# Substitutions in a minibinder against a MmcQ/YjbR family protein

The target is a putative DNA-binding protein of the MmcQ/YjbR family.

Target sequence: MSAEPLVQLRRICLALPETSEVDGSAEAGFRVRDKIFAMRHRVAERDSVWFKAEHGERLVHAAPGQYFNPPYVDRHGWIGAWLDVEQDWDELAALLVAAHQMTAPELTEPVIGPG

Starting minibinder: SKNYEVWEALVDVEASDGKRFILFVSYNEEDEKLPIEGPNIEELSKEVIRKAVEKFKKILRAR

In silico complex, binder last:
């Protein structure tokens, strides 16, 4: 049996440096220090995870059954991934790592200093 | 856009009753407003809104 999607999501996100999960009244978030890089969210009774993605519009266009434009954050570079469909978990894991890095780059990139 | 600064973040806050909220906060220097968005936004207390703004400002200062 495949692991439950939420278990896989937690395993990926909580393995990242200085990451914690916060449960809200209707959503759950994954944050690095005090900044959220991914949010588990229900949309139309479907489970999903929202995250910032550098090329997210390409994913939504190419795979609209797997990825979507979430409300209110999509104009700010965030996309969502459905968790109730068969997913490419290697791809999703890489996207979540990238979201973490974009949110806290000093944890995973050398700081070169002001340029 | 590049002639003014727009800031945004998802913030998590905890009310005094222990309930947690995840809210999207943004700020545009041009209009000087701090819109807050999220599910069930109409049910947010003044306490939760104040904490969200304070958390957002702290994130901005850490940039």
């Amino acid at each position: 049996m495949s692991a439950e999607p939420l278990v896989q999501l937690r395993r990926i996100c909580l393995a990242l440096p200085e990451t914690s999960e916060v449960d809200g009244s209707a959503e759950a978030g994954f944050r690095v220090r005090d900044k959220i890089f991914a949010m588990r969210h229900r949309v139309a009774e479907r489970d999903s995870v929202w995250f910032k993605a550098e090329h997210g519009e390409r994913l939504v266009h190419a795979a609209p059954g797997q990825y979507f434009n979430p409300p209110y954050v999509d104009r700010h570079g965030w996309i969502g991934a459905w968790l109730d469909v068969e997913q490419d978990w290697d791809e999703l894991a890489a996207l979540l790592v990238a979201a973490h890095q974009m949110t806290a780059p000093e944890l995973t990139e050398p700081v070169i200093g002001p340029g | 856009s590049k002639n003014y600064e727009v800031w945004e973040a998802l913030v998590d806050v905890e009310a005094s009753d222990g309930k947690r909220f995840i809210l999207f906060v943004s700020y545009n220097e041009e209009d000087e407003k701090l819109p807050i968005e999220g599910p069930n936004i109409e049910e947010l207390s003044k306490e939760v809104i104040r904490k969200a703004v304070e958390k957002f400002k702290k994130i901005l200062r850490a940039r």

All structures and outcomes here are computed predictions, with no laboratory measurement behind them.

## Round 1: I to F at position 22

Binder I22 lies in the second strand of a starting design that cannot be placed reliably on the target. Predicted binding with phenylalanine improves greatly, making this variant the current lead. F22 rests against target V22, E27, G29, I36 and M39, and the larger ring probably anchors the binder on this mostly nonpolar patch.

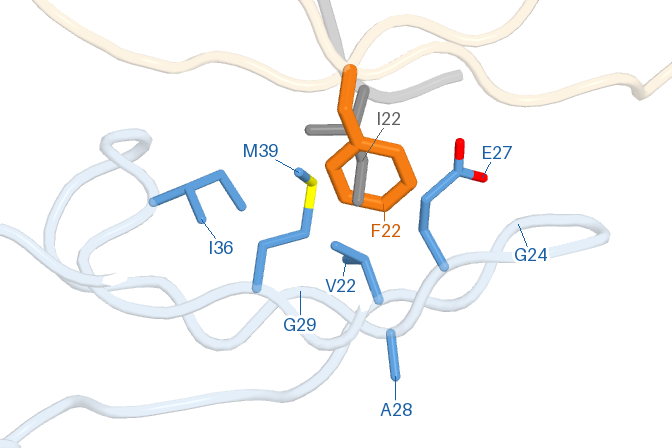
I to F at position 22, old side chain gray and new orange, with target residues including V22, I36 and M39 in blue. In every panel, a dashed line is a polar contact in that particular model; the text goes by what most predictions agree on, which may be fewer bonds.

## Round 2: F to L at position 24, S to L at 26, P to S at 39

Binder F24 contacts target V73, H76 and W78, loop residue P39 meets target Y72, and S26 has no stable partner. Built from the current lead, the variant is predicted to bind far more weakly and is discarded. It has no reliable placement, perhaps because both contacting rings disappear together.

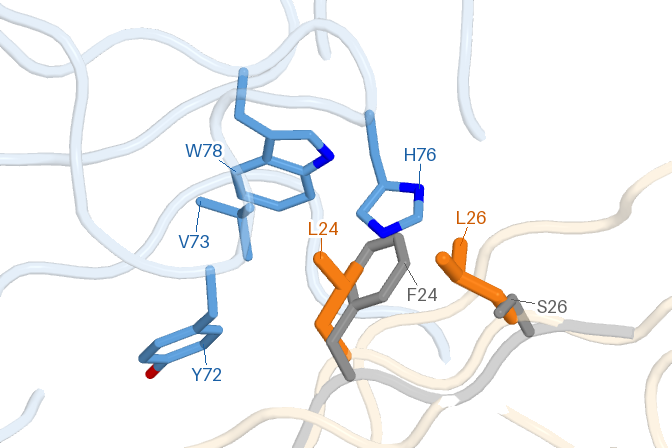
F to L at position 24 and S to L at 26, overlaid on the earlier pose beside target V73, H76 and W78.

## Round 3: D to W at position 12, F to N at 24, G to M at 38

Binder D12, in the first strand, contacts target V22 and forms a salt bridge with R31. Binder G38 grazes target Y72, near F24's patch. The predicted interaction is greatly weakened, and docking becomes uncertain. Losing the charge pair and making position 24 polar could both contribute.

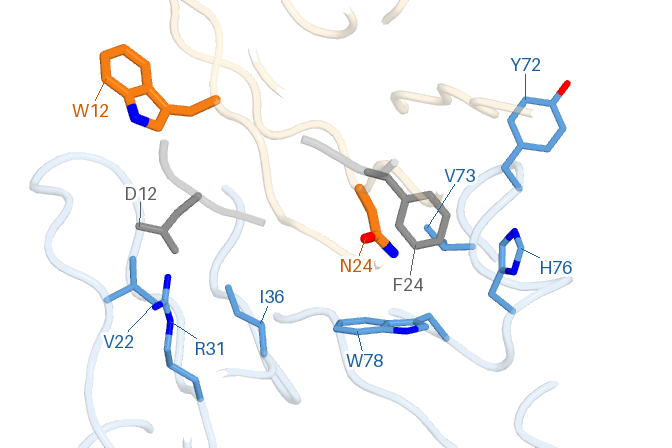
D to W at position 12 and F to N at 24, with target R31, V73 and W78.

## Round 4: A to V at position 9, G to H at 38, I to F at 59

Binder A9 touches target K35, helix residue I59 meets target D34 and K35, and G38 skims target Y72. Introducing these substitutions sharply lowers predicted affinity. Those contacts persist, but binder E8 loses its salt bridge to target K52, suggesting that added bulk disturbs the fit.

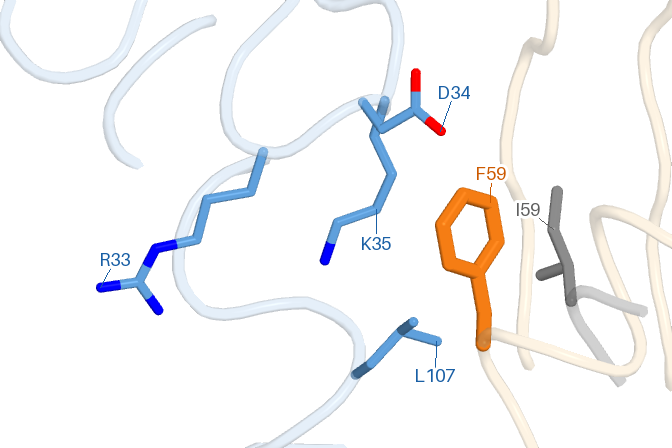
I to F at position 59, with target D34 and K35.

## Round 5: N to Y at position 3, V to I at 11, E to P at 29

Binder V11 brushes target D34 and I36, while loop residues N3 and E29 lack lasting contacts. Predicted binding improves, and all three substitutions are carried forward. I11 remains peripheral, and binder F22 exchanges target G29 for D23. These small differences do not identify a cause.

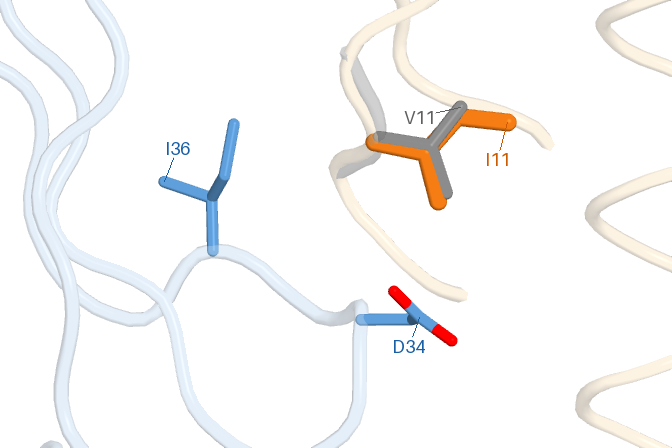
V to I at position 11, with target D34 and I36.

## Round 6: W to Y at position 7, F to L at 24, P to E at 39

Binder F24 now contacts target Y72, V73, H76 and W78, P39 shares Y72, and W7 has no regular partner. The variant is predicted to be about as strong as the current lead and is not adopted. L24 keeps only V73 and H76, while E39 hydrogen-bonds to target H41 but approaches negatively charged E27. Gains and losses may cancel.

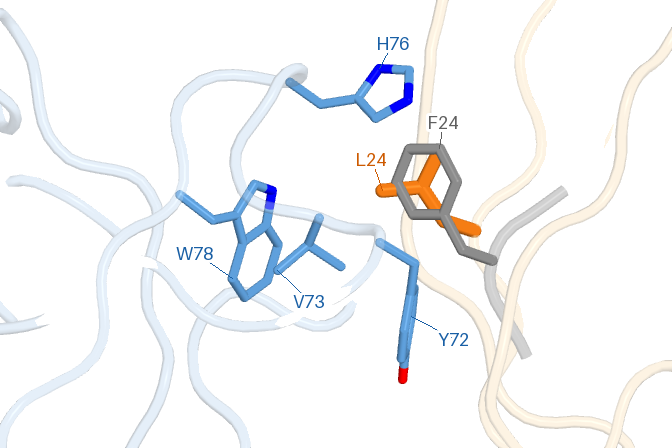
F to L at position 24, with target Y72, V73, H76 and W78.

## Round 7: F to W at position 24, G to D at 38, K to E at 55

Binder F24 and G38 border target Y72, and helix residue K55 touches target D34 near R31. The modelled interaction is much weaker, with no dependable placement. An oversized ring, lost glycine flexibility or an acid beside D34 could each be responsible.

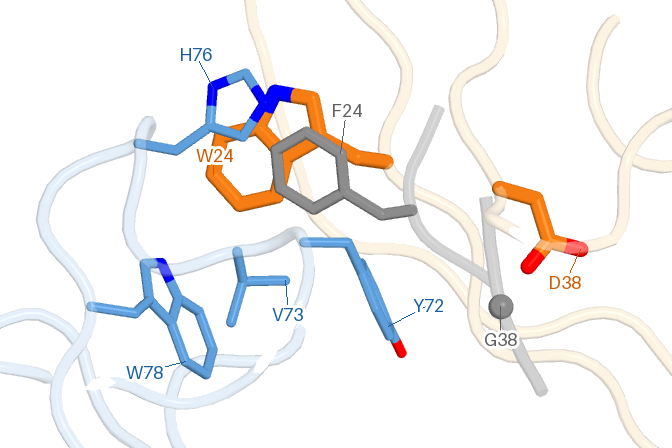
F to W at position 24 and G to D at 38, with target Y72, H76 and W78.

## Round 8: P to Y at position 39

Binder P39 lies against target Y72. Introducing tyrosine greatly lowers predicted affinity. Y39 reaches target M39, H41, W50 and Y72, but the binder shifts, separating its F22 from target D23 and its E37 from Y72. The ring apparently fits only at the expense of the wider interface.

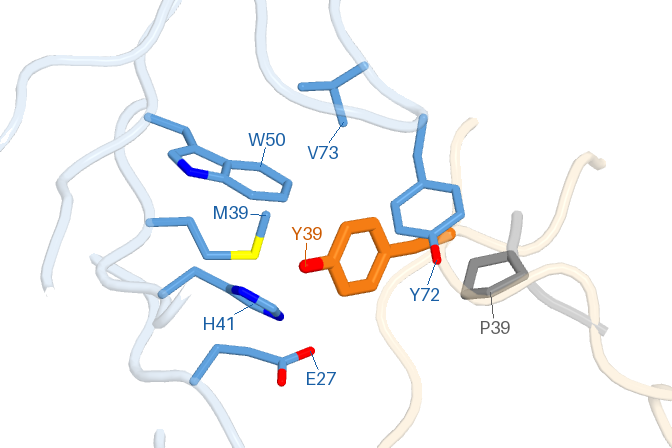
P to Y at position 39, with the old binder overlaid on the new pose near target H41, W50 and Y72.

## Round 9: D to K at position 31

Binder D31 occupies a loop without persistent target contact. Predicted binding with lysine worsens. K31 also finds no partner, and binder F22 regains target G29, so the contacts leave the decline unexplained.

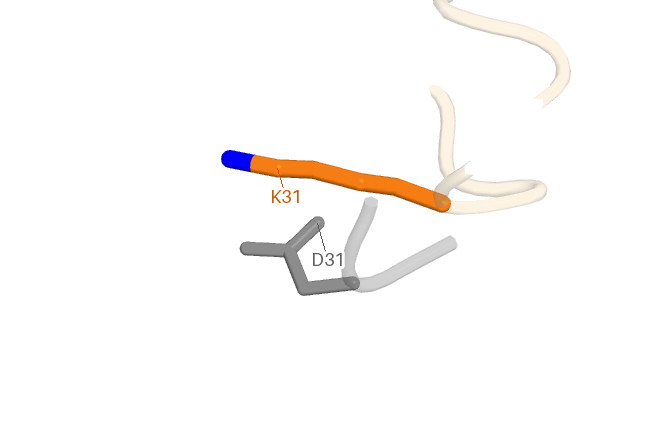
D to K at position 31, with no target residue near enough to draw.

## Round 10: I to Y at position 11, G to M at 38, P to Y at 39

Binder I11 grazes target D34 and I36, while G38 and P39 adjoin target Y72. The variant is modelled as a far weaker binder, with no settled position. Y39, already unfavorable alone, is a plausible contributor.

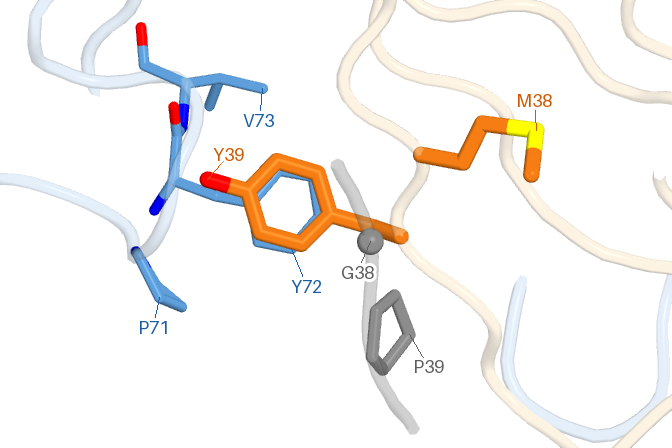
G to M at position 38 and P to Y at 39, overlaid on the earlier pose beside target P71, Y72 and V73.

## Round 11: L to M at position 10, I to V at 11, F to Y at 24, K to R at 55

Binder L10, beside peripheral I11, forms a backbone hydrogen bond with target I36 and nestles against I36, M39 and W78. Binder F24 reaches target Y72, and K55 target D34. The predicted interaction is greatly weakened. M10 keeps the hydrogen bond but loses M39, Y24 loses Y72, and R55 loses D34, suggesting cumulative loosening.

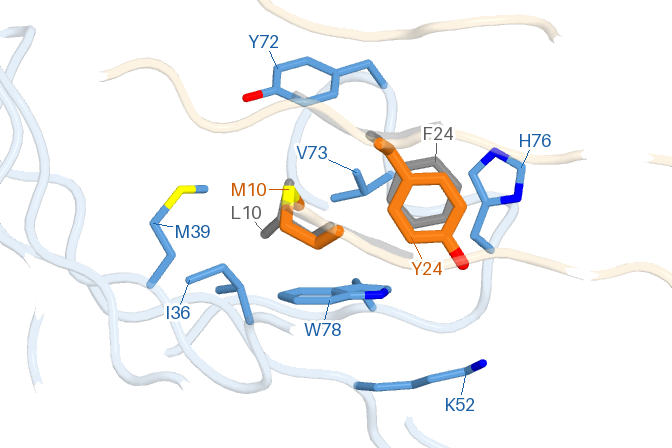
L to M at position 10 and F to Y at 24, with target I36, M39, Y72 and W78.

## Round 12: L to M at position 10, I to V at 11, D to K at 31, N to K at 40

Binder L10 and I11 adjoin target I36, whereas D31 and N40 lack stable partners. Introducing this set lowers predicted affinity. M10 again loses target M39, but cannot be singled out, since K31 is unfavorable by itself.

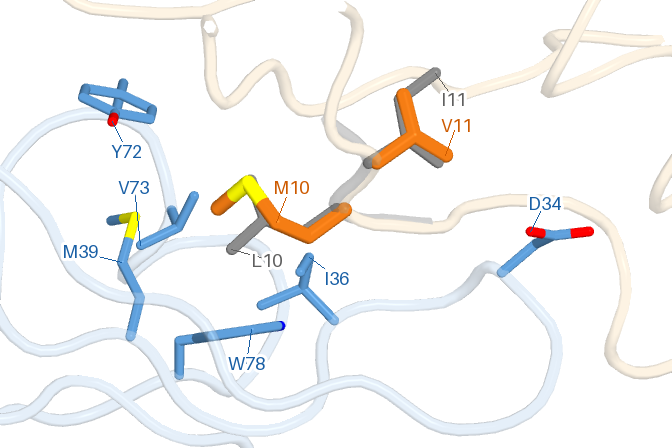
L to M at position 10 and I to V at 11, with target D34, I36 and M39.

## Round 13: Y to R at position 4, E to G at 8, A to V at 9, P to E at 39

Binder E8 hydrogen-bonds to target H76, A9 and P39 touch target K35 and Y72 respectively, and Y4 has no consistent contact. Predicted binding worsens sharply, leaving no credible docking. Glycine removes the hydrogen-bonding side chain and may also destabilize the first strand.

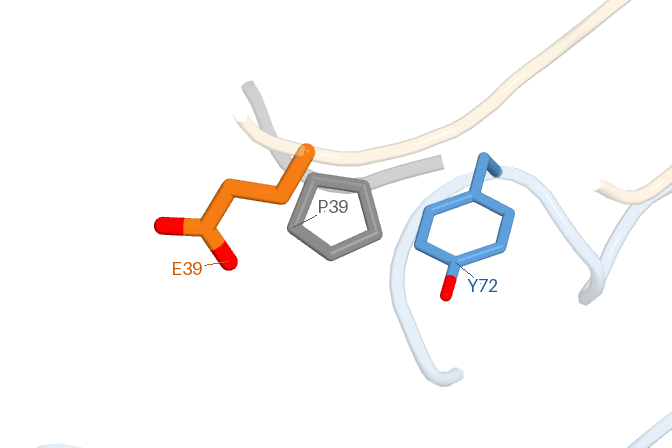
P to E at position 39, overlaid on the earlier pose beside target Y72.

## Round 14: V to G at position 6, F to Y at 21, F to L at 24, P to E at 39

Binder V6 and F21 make no sustained target contact, while F24 and P39 share target Y72. The variant is predicted to be the stronger binder and becomes the current lead. L24 and E39 repeat their round 6 contacts, so the different outcome presumably arises indirectly from G6, Y21 or retaining W7.

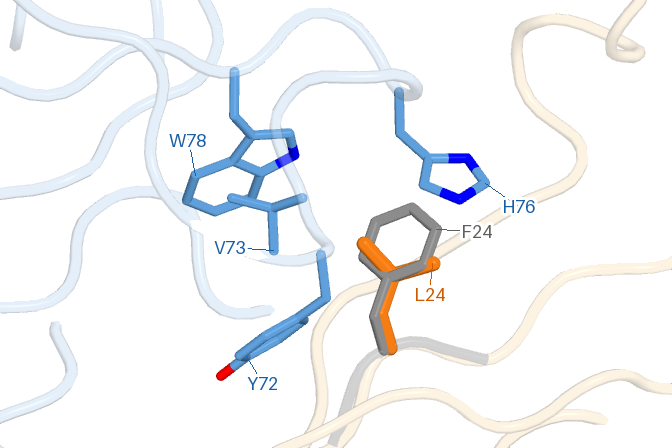
F to L at position 24, with target Y72, V73, H76 and W78.

## Round 15: E to S at position 37

Binder loop residue E37 engages target Y72 by packing, R75 by a salt bridge and H76 by a hydrogen bond. In the serine variant, the predicted interaction is weakened. Only the Y72 contact survives, probably because serine is short and uncharged.

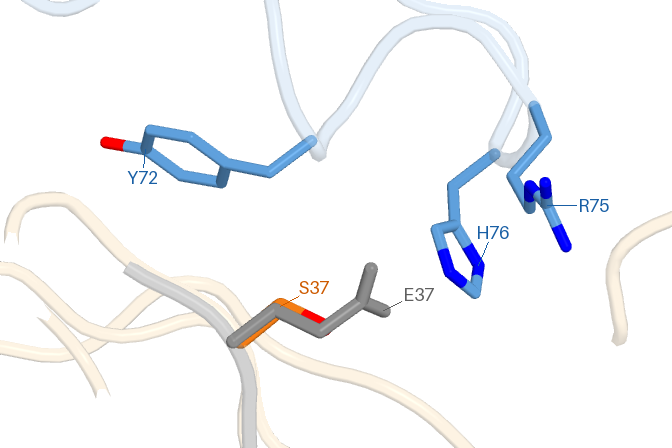
E to S at position 37, with target Y72, R75 and H76.

## Round 16: L to F at position 24

Binder L24 touches target V73 and H76. Restoring phenylalanine roughly maintains predicted affinity, so leucine stays. The ring adds target Y72 and W78, but leucine's smaller nonpolar surface seems sufficient here.

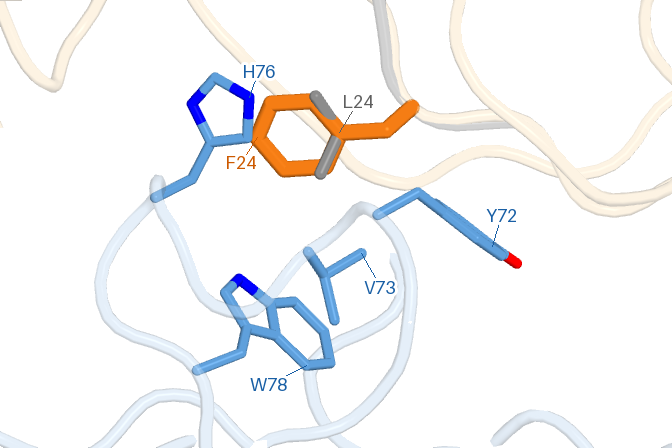
L to F at position 24, with target Y72, V73, H76 and W78.

## Round 17: E to Q at position 8

Binder E8 forms a salt bridge with target K52 and lies against H76. Predicted binding with glutamine worsens. Q8 retains only H76, while binder F22 and L24 lose target D23 and V73 respectively. Since glutamine is similar in size, charge is the likely difference.

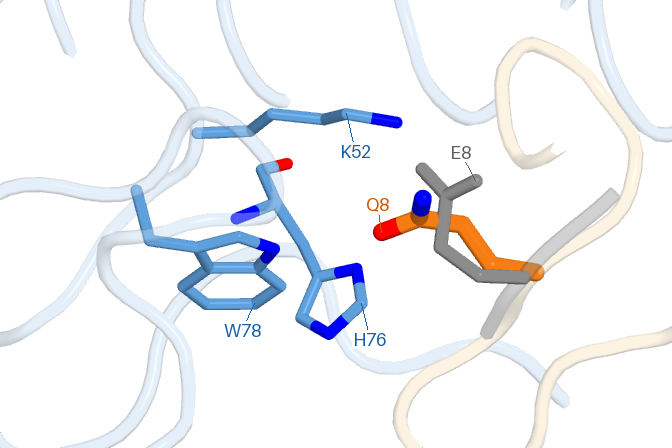
E to Q at position 8, with target K52, H76 and W78.

## Round 18: E to T at position 39

Binder E39 hydrogen-bonds to target H41, close to E27. The threonine variant is predicted to bind far more weakly. T39 touches target M39 in a shifted pose, where binder N40 hydrogen-bonds to target E27 but binder L10, F22 and L24 all lose packing. The H41 bond may help hold the orientation.

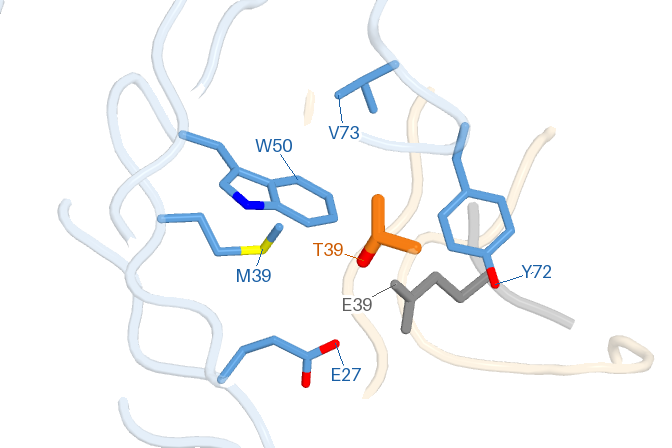
E to T at position 39, with the old binder overlaid on the new pose near target E27, M39 and Y72.

## Round 19: I to Y at position 59

Binder I59 rests on target D34 and K35. In the tyrosine variant, the predicted interaction is greatly weakened. D34 gains a backbone hydrogen bond from Y59 and a salt bridge from binder K55, but now lies near the like-charged binder D12, and binder A9 loses K35. As in round 4, an aromatic ring may crowd this edge.

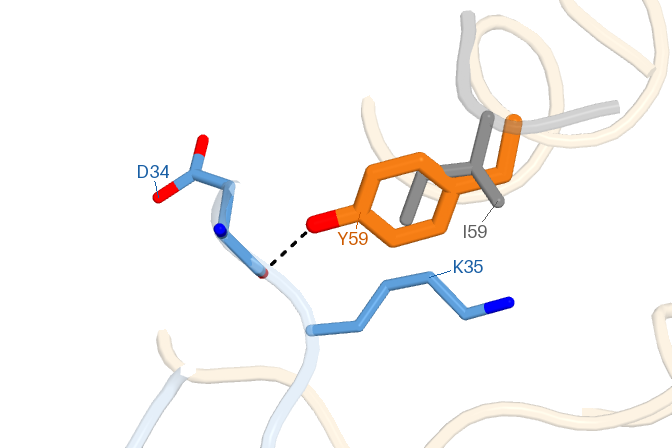
I to Y at position 59, with target D34 and K35.

## What the predictions favor

The best design comes from round 14 and is predicted to bind far better than the start. It carries the new residues Y3, G6, I11, Y21, F22, L24, P29 and E39.

Its sequence: SKYYEGWEALIDVEASDGKRYFLLVSYNPEDEKLPIEGENIEELSKEVIRKAVEKFKKILRAR

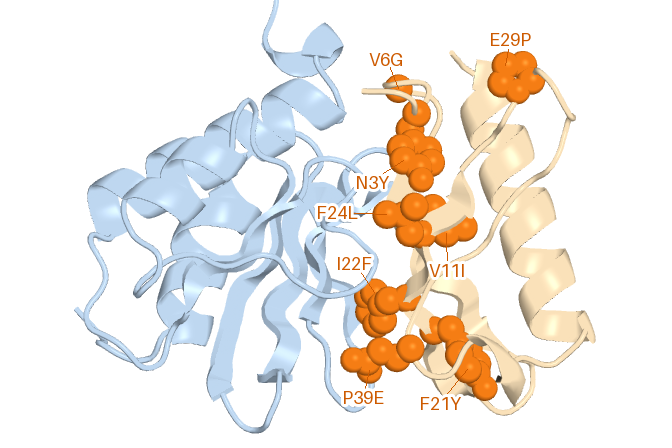
The final complex, with the target pale blue, the binder pale orange and side chains differing from the start as orange spheres.

The predictions favor a nonpolar center on the binder's strands: phenylalanine at 22, leucine at 10 pairing with target I36, and leucine or phenylalanine at 24. Around it they favor glutamates at 8 and 37, facing target K52 and R75. Binder D12 similarly pairs with target R31, although it, like L10, is never varied alone. Position 39 accommodates glutamate or, in earlier leads, proline.

They disfavor tyrosine or threonine at binder position 39, aromatic rings at 59, lysine at 31 and loss of charge at 8 or 37. Replacing G38 or K55 also fares poorly, though tested only in combinations. Extra local contacts bring no predicted benefit at 39 or 59 when the surrounding fit is disturbed.